# Designing an antibody against an antibiotic biosynthesis monooxygenase

A tryptophan at the end of a helix, with a proline beside it, marks this site on an antibiotic biosynthesis monooxygenase from Hyphomicrobiales. The binder was an antibody Fv, with its heavy chain (HC) and light chain (LC) each numbered sequentially. All structures and outcomes here came from computational prediction and assessment of the interface, not from measurement.

Target: MTARRDGYAVIVTFAVEPAYREAFRHAILGNASASRTLEPGCSVFDVCESEDGSEVFLYEIYDSEAAFREHLATDHFRRFDALVAPWVVDKRVKTYHRLVKD

Starting design: VH: QVQLLQSGAELVRPGASVTLSCKASGYTSADLHMHWVKQTPVRGLDWIGAFYPEYNLTASNQKVKGRAILTADKSSSTAYMELRSLTSEDSAVYYCTRFAGYDGIAVWGTGTTVTVSS VL: DVLMTQTPLSLPVSLGGQASISCRSSQSLVDWNGENSLEWYLQKPGQSPKLLIYKASNRASGVPDRFSGSGSGTDFTLKISRVETEDLGVYYCFQRFRMPLTFGGGTKLEIK

Folding the sequences together gives this model.
Amino acid sequence: MTARRDGYAVIVTFAVEPAYREAFRHAILGNASASRTLEPGCSVFDVCESEDGSEVFLYEIYDSEAAFREHLATDHFRRFDALVAPWVVDKRVKTYHRLVKD
Amino acid sequence: QVQLLQSGAELVRPGASVTLSCKASGYTSADLHMHWVKQTPVRGLDWIGAFYPEYNLTASNQKVKGRAILTADKSSSTAYMELRSLTSEDSAVYYCTRFAGYDGIAVWGTGTTVTVSS
Amino acid sequence: DVLMTQTPLSLPVSLGGQASISCRSSQSLVDWNGENSLEWYLQKPGQSPKLLIYKASNRASGVPDRFSGSGSGTDFTLKISRVETEDLGVYYCFQRFRMPLTFGGGTKLEIK
């Protein structure tokens, strides 16, 4: 009757300049798709947005912190990150160990 | 090896428009986003804007808003900049460039001299 | 707009000597991954600008190790040891963190 750590959760929020919101949506959906299909260590990459699209929320699950570091080194992430950086007003990243019931 | 080949020098009258071209060769044309930079002896290098064809998105410097129209033709791997309502202050060398990505490789075009004279 | 201030505007140097160019931004250039979004370019007479340094301190491919970049946040420095004639031209710093993208005013490197 104990919990164990199984997975590494990454929560990202973006605030995006109005002029770039549509482009950001397409770019982040592309990065999410690439992460799920090309990274065996990425099991979840959900993209959500606020009602007016001004904030974008990511829920990502990786096998481990090492798998997340591999994600950061991928070509698709690096291209996405460089592309969107000047479109973004604010970005916050929080990491967690996912808990599961034994 | 990536190269950016720009169109030749332009001599135009005030109030006219000019379209500059920038043909990319030697790389994959999966994304043809392109930046444009103006250079004068007095002001040095000034970023004009960029066009991102994948997103049909133009980002432009407020200084040229409404006068610079940035486009691209993926089938010919060519980016374009149309400058409208030209004045003598638009006389400059104009570069297209693909700034460095994560790999530290930047490519600049050869430059196009635009001279605006009455 | 992020203002990029370079000093000096003109820098005479002896062949084989050292050169140091300062670039100061009006806002921090540290991005959300903790990296500095600052580049250095050299434009030789009659040529297009060429990238020397990206992310403040990484040398672009083919750039000699006598070029080094340093600094973080708002203050950046390009150093050139053992200056050669091929190093002459105008040096620009450039930020890509905030729209509009902006260049420094340039520093002309000259032989004394």
């Amino acid at each position: 009757m104990t919990a164990r750590r199984d997975g590494y959760a990454v929560i990202v929020t973006f605030a995006v300049e109005p002029a770039y919101r549509e482009a950001f949506r397409h770019a982040i959906l592309g990065n999410a798709s690439a992460s799920r299909t090309l990274e065996p260590g990425c099991s979840v990459f959900d993209v959500c947005e606020s009602e007016d699209g001004s904030e974008v929320f990511l829920y990502e699950i990786y096998d481990s912190e090492a798998a997340f570091r591999e994600h950061l080194a991928t070509d698709h992430f690096r291209r996405f990150d460089a592309l969107v950086a000047p479109w973004v007003v604010d970005k916050r990243v929080k990491t967690y160990h996912r808990l599961v019931k034994d | 090896q990536v190269q950016l080949l720009q169109s030749g020098a332009e001599l135009v009258r005030p109030g006219a428009s000019v379209t500059l071209s920038c043909k990319a060769s030697g790389y994959t044309s999966a994304d043809l986003h392109m930046h444009w930079v103006k250079q004068t002896p007095v002001r040095g290098l000034d970023w004009i804007g960029a066009f991102y064809p994948e997103y049909n998105l133009t980002a432009s410097n407020q200084k040229v808003k409404g006068r610079a129209i940035l486009t691209a033709d993926k089938s010919s791997s060519t980016a374009y900049m149309e400058l409208r309502s030209l004045t003598s202050e638009d006389s400059a060398v104009y570069y297209c460039t693909r700034f460095a990505g994560y790999d530290g490789i930047a490519v600049w075009g050869t430059g196009t001299t635009v001279t605006v004279s009455s | 707009d992020v203002l990029m201030t370079q000093t000096p505007l003109s820098l005479p140097v002896s062949l084989g000597g050292q050169a140091s160019i300062s670039c100061r931004s009006s806002q921090s250039l540290v991005d959300w991954n903790g990296e500095n979004s600052l580049e250095w370019y050299l434009q030789k007479p009659g040529q297009s600008p060429k990238l020397l340094i990206y992310k403040a301190s990484n040398r672009a491919s083919g750039v000699p190790d006598r070029f080094s970049g340093s600094g973080s946040g708002t203050d950046f420095t390009l150093k050139i040891s053992r200056v050669e004639t091929e190093d002459l031209g105008v040096y620009y710093c450039f930020q890509r963190f905030r729209m509009p993208l902006t260049f420094g005013g340039g520093t002309k490197l000259e032989i004394k």

Initially, HC Tyr52, Tyr55 and Leu57 gathered around that tryptophan, the target's Trp87. HC Tyr102 reached a charged patch formed by Asp75, Arg78 and Arg79, while the LC met the stretch around Pro86. Each candidate was compared with the working design, the best so far.

## LC arginine 96 to tyrosine

With LC arginine 96 changed to tyrosine, predicted engagement remained steady. Both side chains only grazed the target's Pro86. HC Tyr102 gained packing on Ala82 but lost its hydrogen bond to Asp75, and the edit was not kept.

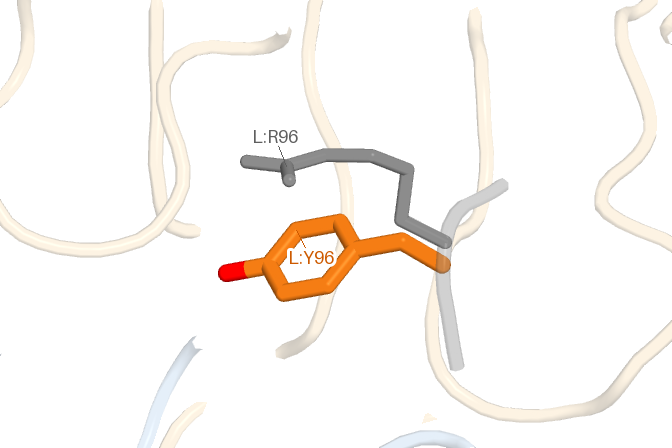
LC arginine 96 to tyrosine, with the old side chain gray and the new one orange; target residues, blue in these close-ups, are too distant to appear. The close-ups each come from a single predicted structure, whose polar contacts are dashed; some don't hold up in repeat predictions, and the text doesn't count them.

## HC tyrosine 52 to phenylalanine

The HC tyrosine 52 to phenylalanine candidate was predicted to bind about as favorably as the working design. Either ring packed on the target's Leu83 and Trp87, suggesting that the hydroxyl mattered little. Tyrosine stayed.

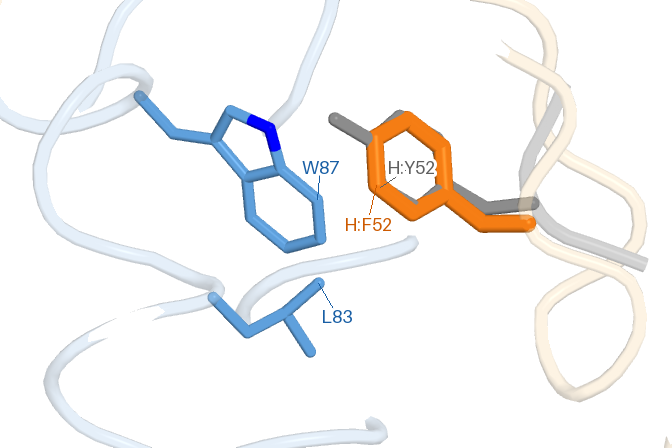
HC tyrosine 52 to phenylalanine, beside target Leu83 and Trp87.

## HC tyrosine 55 to asparagine and leucine 57 to tryptophan

Following HC tyrosine 55 to asparagine and leucine 57 to tryptophan, predicted binding was far weaker, with no reliable pose. Tyr55 had covered the target's Ala23, His26, Ala27, Leu83 and Trp87, while Leu57 had met Tyr20, Ala23 and Trp87. Losing a broad ring, adding bulk nearby, or both could have been responsible.

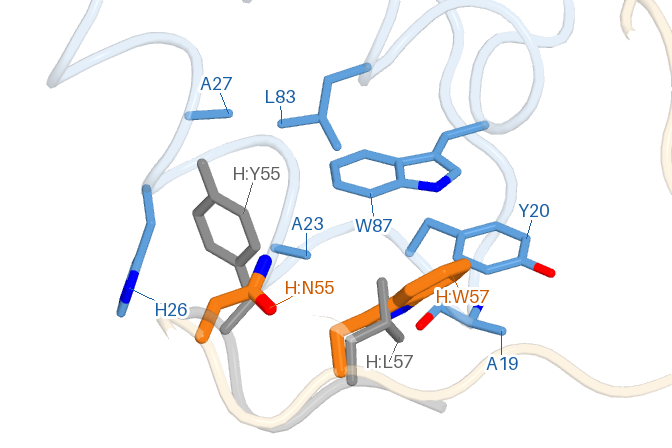
HC tyrosine 55 to asparagine and leucine 57 to tryptophan, overlaid on the earlier pose near target Tyr20, His26 and Trp87.

## HC tyrosine 52 to tryptophan and leucine 57 to histidine

With HC tyrosine 52 to tryptophan and leucine 57 to histidine in place, the modelled binder underperformed the working design. Its placement was uncertain. Both original residues had touched the target's Trp87, and a larger ring alongside a more polar one may have fitted poorly there.

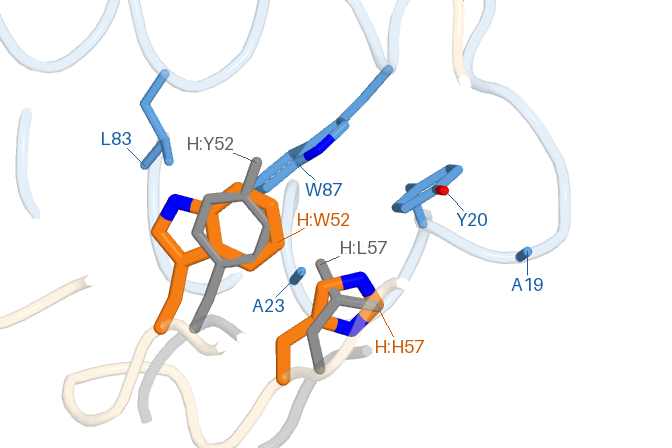
HC tyrosine 52 to tryptophan and leucine 57 to histidine, near target Tyr20, Leu83 and Trp87.

## LC arginine 96 to glutamate

When LC arginine 96 became glutamate, predicted binding rose sharply, and this became the working design. Position 96 still only brushed the target's Pro86. However, LC Trp32 gained a hydrogen bond to the Ala85 backbone and HC Tyr102 packed on Ala82, although LC Lys55 approached the like-charged Arg78. Since neutral tyrosine had not helped, the negative charge may have acted indirectly.

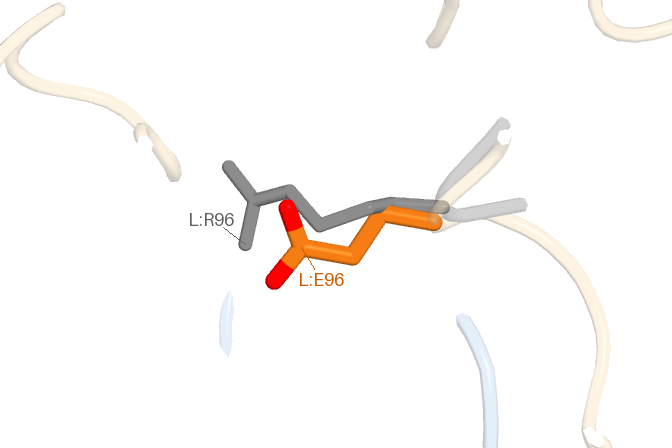
LC arginine 96 to glutamate, with no target residue close enough to draw.

## HC tyrosine 102 to serine

Changing HC tyrosine 102 to serine was expected to impair engagement severely. Serine still hydrogen-bonded with the target's Arg78, but the bond to Asp75 and the packing on Arg78, Arg79 and Ala82 disappeared. It was probably too short to replace a ring lying against the arginines' long side chains.

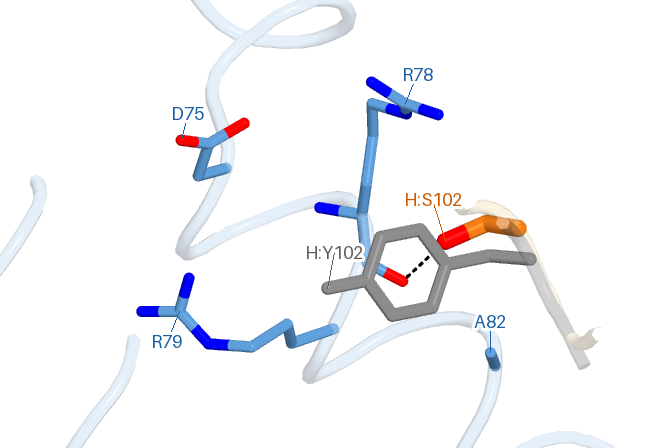
HC tyrosine 102 to serine, beside target Asp75, Arg78, Arg79 and Ala82.

## HC leucine 57 to tryptophan and LC methionine 99 to tyrosine

With HC leucine 57 to tryptophan and LC methionine 99 to tyrosine, predicted engagement faded badly, and no dependable pose emerged. Rings had replaced flexible side chains resting on the target's Tyr20, Ala23 and Trp87 (Leu57) and Pro86 (Met99). Crowding was plausible, but neither edit could be blamed alone.

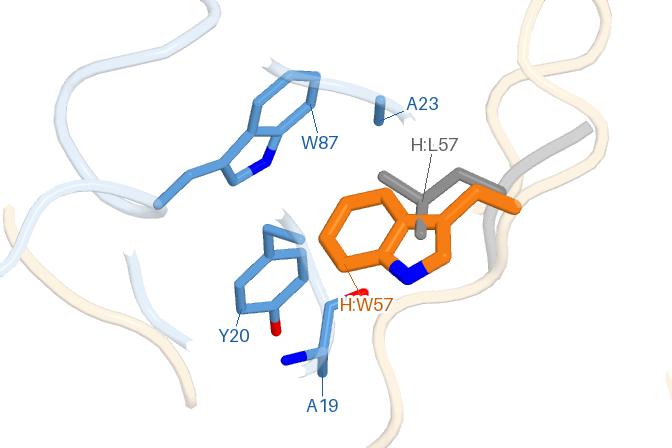
HC leucine 57 to tryptophan, overlaid on the earlier pose near target Tyr20, Ala23 and Trp87.

## LC aspartate 31 to arginine and serine 37 to alanine

The candidate with LC aspartate 31 to arginine and serine 37 to alanine was computed to bind far more favorably, and both edits were carried forward. Neither original residue had a steady contact, and afterwards only Arg31 grazed the target, at Ala85. Neighboring LC Trp32 left Ala85 and Val88, packed on Phe77 and Asp81, and hydrogen-bonded to Asp81. The benefit may have come from resettling this loop.

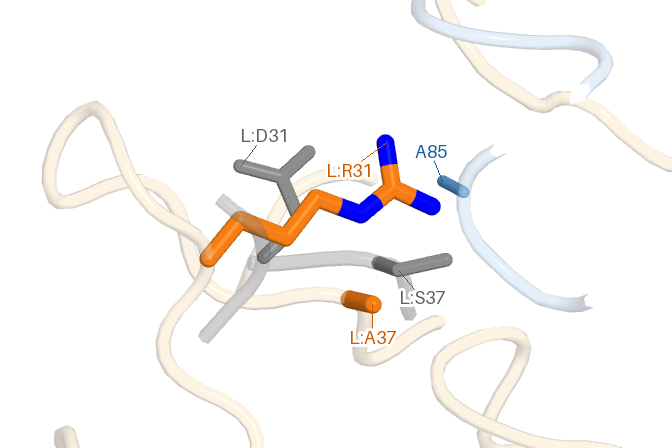
LC aspartate 31 to arginine and serine 37 to alanine, with target Ala85.

## HC leucine 57 to valine and tyrosine 102 to methionine

Following HC leucine 57 to valine and tyrosine 102 to methionine, modelled binding was much weaker. The shorter valine kept the target's Ala23 but no longer reached Tyr20 or Trp87. Methionine made no steady contact where tyrosine had rested on Arg78, so packing thinned in both regions.

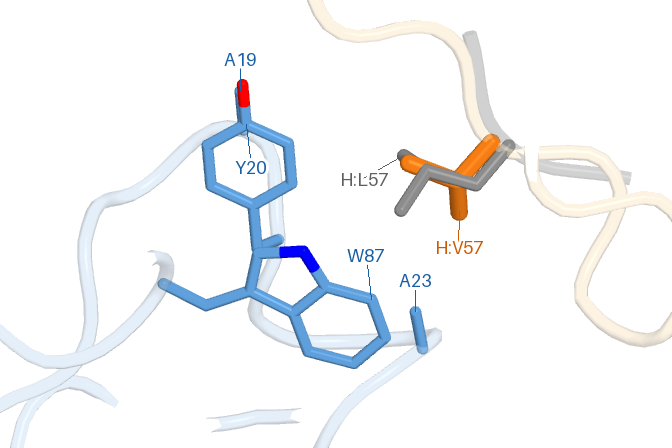
HC leucine 57 to valine, near target Tyr20, Ala23 and Trp87.

## HC tyrosine 102 to histidine and LC arginine 98 to isoleucine

With HC tyrosine 102 to histidine and LC arginine 98 to isoleucine, the binder fell far below the working design in prediction, and its pose was unresolved. Histidine offered a smaller ring to the target's Arg78. Isoleucine's side chain could not reproduce arginine's hydrogen bond to the Val89 backbone. Either change might have mattered.

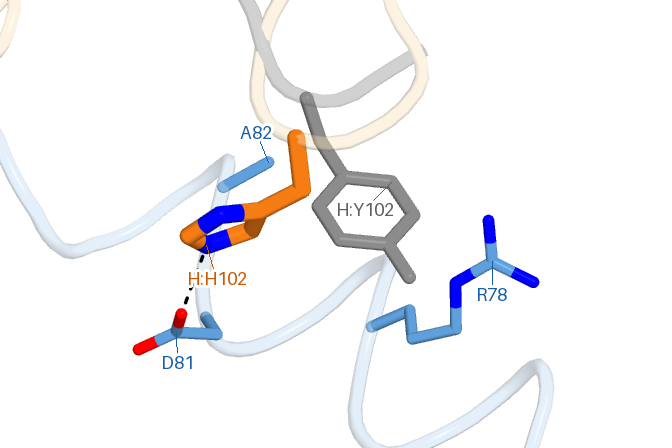
HC tyrosine 102 to histidine, near target Arg78, Asp81 and Ala82.

## LC leucine 101 to isoleucine

When LC leucine 101 became isoleucine, computed binding dropped. A glancing contact with the target's Pro86 was lost, which seems too little to explain the result fully.

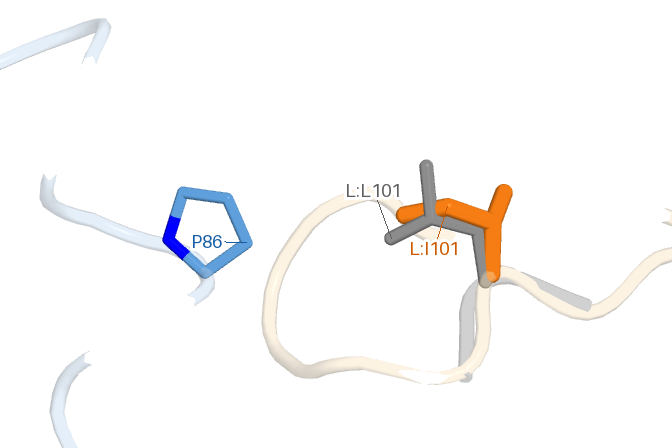
LC leucine 101 to isoleucine, beside target Pro86.

## HC leucine 57 to phenylalanine and LC arginine 98 to leucine

Changing HC leucine 57 to phenylalanine and LC arginine 98 to leucine was predicted to impair engagement greatly. The pose shifted, with Phe57 retaining the target's Ala23 and Trp87 but losing Tyr20, and HC Tyr55 leaving Ala23. Leu98 gave up the hydrogen bond and packing at Val89 and merely skimmed Pro86. Added hydrophobicity apparently could not replace those contacts.

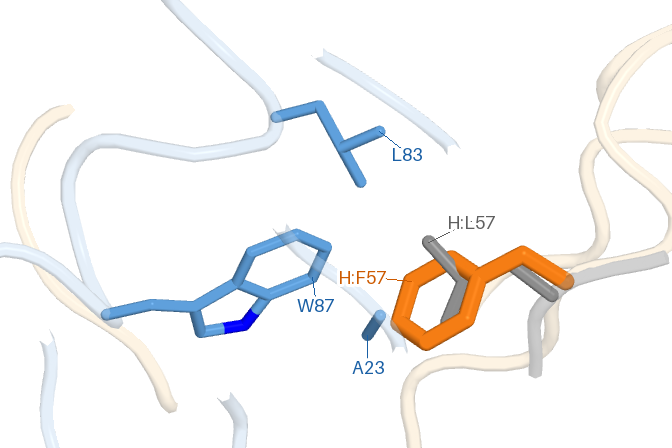
HC leucine 57 to phenylalanine, with the old binder overlaid on the new pose near target Ala23, Leu83 and Trp87.

## HC alanine 30 to tyrosine and leucine 57 to isoleucine

With HC alanine 30 to tyrosine and leucine 57 to isoleucine, predicted engagement faded steeply. Tyr30 packed on the target's Arg79, which alanine had hardly reached, and LC Met99 gained Trp87. However, Ile57 lost Tyr20 and Trp87, HC Tyr55 lost Ala23, and LC Trp32 stopped packing on Asp81. As with valine, branching close to the backbone may have suited position 57 poorly.

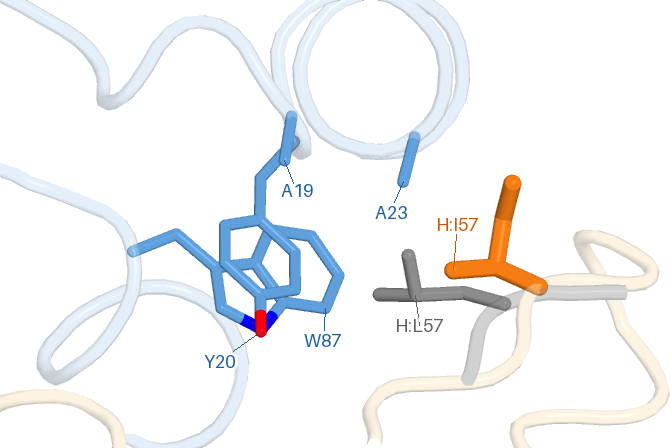
HC leucine 57 to isoleucine, near target Tyr20, Ala23 and Trp87.

## HC tyrosine 52 to tryptophan and tyrosine 102 to phenylalanine

The candidate with HC tyrosine 52 to tryptophan and tyrosine 102 to phenylalanine was predicted to bind less favorably than the working design. Trp52 kept the target's Trp87 but lost Leu83, while Phe102 extended its packing from Arg78 to Arg79 and Ala82. The lost Leu83 contact or the missing hydroxyl may have outweighed that gain.

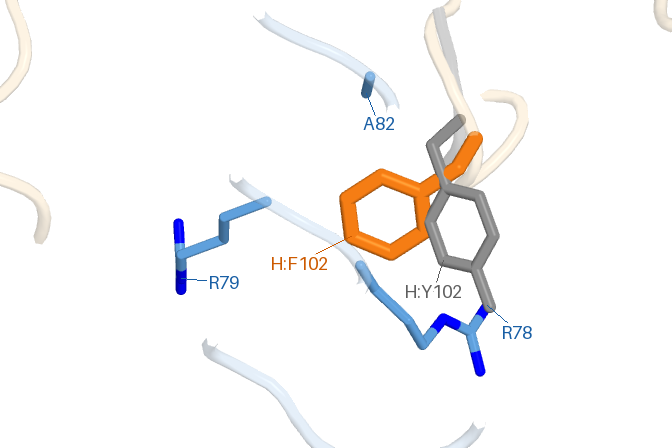
HC tyrosine 102 to phenylalanine, beside target Arg78, Arg79 and Ala82.

## HC leucine 57 to glutamate and LC arginine 98 to glutamate

Following HC leucine 57 to glutamate and LC arginine 98 to glutamate, predicted binding was far weaker and no convincing pose formed. One carboxylate replaced a residue on a largely nonpolar target patch, where shedding water would be costly. The other could not donate arginine's hydrogen bond to the Val89 backbone.

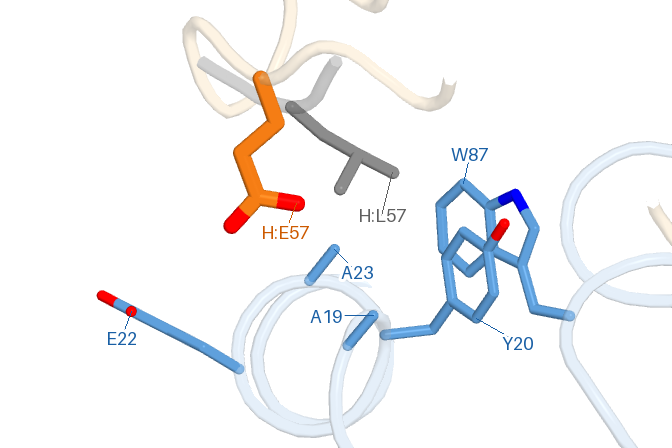
HC leucine 57 to glutamate, overlaid on the earlier pose near target Tyr20, Glu22, Ala23 and Trp87.

## HC tyrosine 52 to lysine and tyrosine 55 to aspartate

With HC tyrosine 52 to lysine and tyrosine 55 to aspartate, the modelled binder badly underperformed the working design and could not be placed reliably. Both rings had covered the target's Leu83 and Trp87, hydrophobic residues that probably offered little to charged replacements.

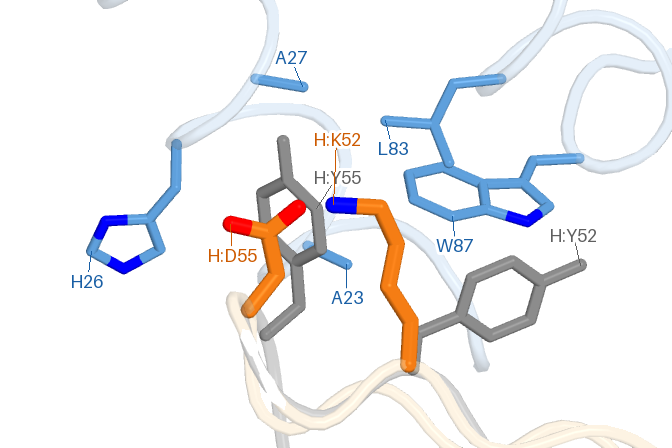
HC tyrosine 52 to lysine and tyrosine 55 to aspartate, overlaid on the earlier pose near target His26, Leu83 and Trp87.

## LC arginine 31 to leucine and methionine 99 to tryptophan

When LC arginine 31 became leucine and methionine 99 became tryptophan, predicted binding rose, and the pair entered the working design. Leu31 packed on the target's Ala85 and Pro86, where arginine had only grazed Ala85. Position 99 traded its Pro86 contacts for packing on Ala23 and Trp87, kept Tyr20, and hydrogen-bonded to it through the binder's backbone.

The pose shifted, taking HC Tyr52 and Tyr55 off Trp87. HC Asp31 and Glu54 now engaged Arg79, and Tyr55 gained a backbone hydrogen bond to His26. Better nonpolar coverage and charge pairing may both have helped, though the edits were not tested separately.

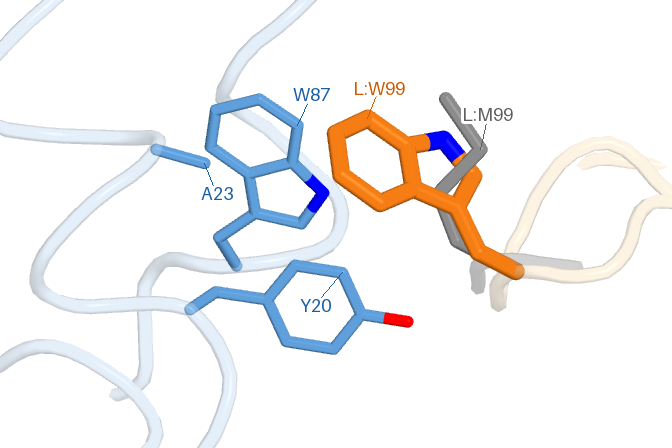
LC methionine 99 to tryptophan, with the old binder overlaid on the new pose near target Tyr20, Ala23 and Trp87.

## HC leucine 57 to glutamine

Changing HC leucine 57 to glutamine was expected to impair engagement severely, and left no trustworthy pose. Leucine had by now been packing on the target's Ala23 and His26. This single edit suggested that a polar amide of similar size could not stand in for its nonpolar surface.

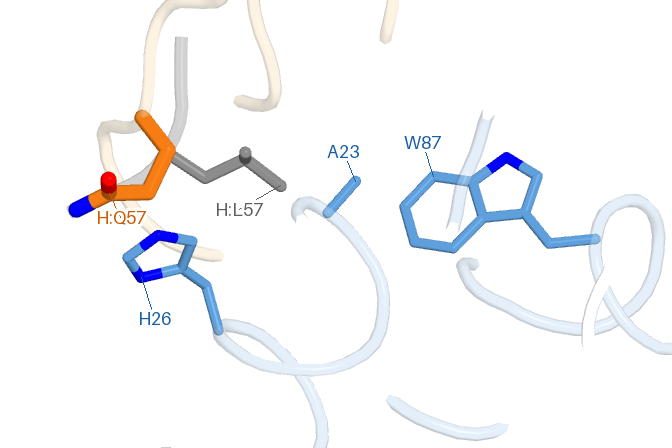
HC leucine 57 to glutamine, near target Ala23, His26 and Trp87.

## What this target wants from a binder

The best design carried LC Leu31, Ala37, Glu96 and Trp99, with the HC unchanged. It was predicted to bind far better than the start, through a confidently modelled interface.

Final design: VH: QVQLLQSGAELVRPGASVTLSCKASGYTSADLHMHWVKQTPVRGLDWIGAFYPEYNLTASNQKVKGRAILTADKSSSTAYMELRSLTSEDSAVYYCTRFAGYDGIAVWGTGTTVTVSS VL: DVLMTQTPLSLPVSLGGQASISCRSSQSLVLWNGENALEWYLQKPGQSPKLLIYKASNRASGVPDRFSGSGSGTDFTLKISRVETEDLGVYYCFQEFRWPLTFGGGTKLEIK

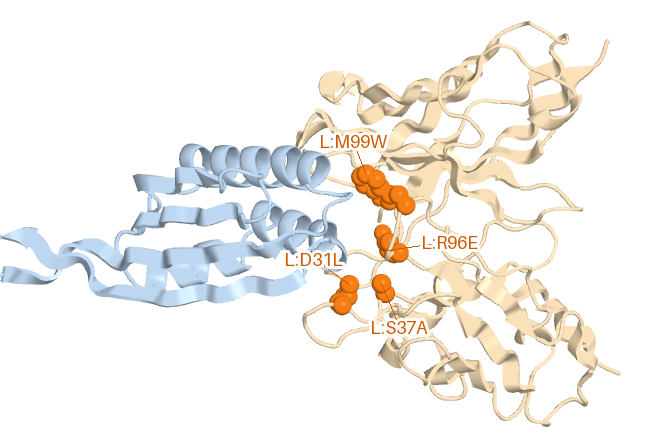
The final complex, with the target pale blue, the binder pale orange and side chains that differ from the start as orange spheres.

The predictions favored nonpolar and aromatic cover for the target's helices. LC Trp99 lay on Tyr20, Ala23 and Trp87, with LC Leu31, Trp32 and Phe97 around Ala85 and Pro86. HC Tyr55 spanned His26, Ala27, Gly30 and Leu83, flanked by leucine at HC 57 and a six-membered ring at HC 52.

At the charged edges, they favored HC Tyr102 against Asp75, Arg78 and Arg79, acidic HC Asp31 and Glu54 paired with Arg79, and LC Arg98 paired with Glu17. Glutamate at LC 96 helped despite making little direct contact.

The models argued against serine at HC 102, glutamine at HC 57 and isoleucine at LC 101. Every candidate that replaced HC Leu57, HC Tyr55 or LC Arg98 also fared worse, although nearly all carried two edits, so those warnings are less certain.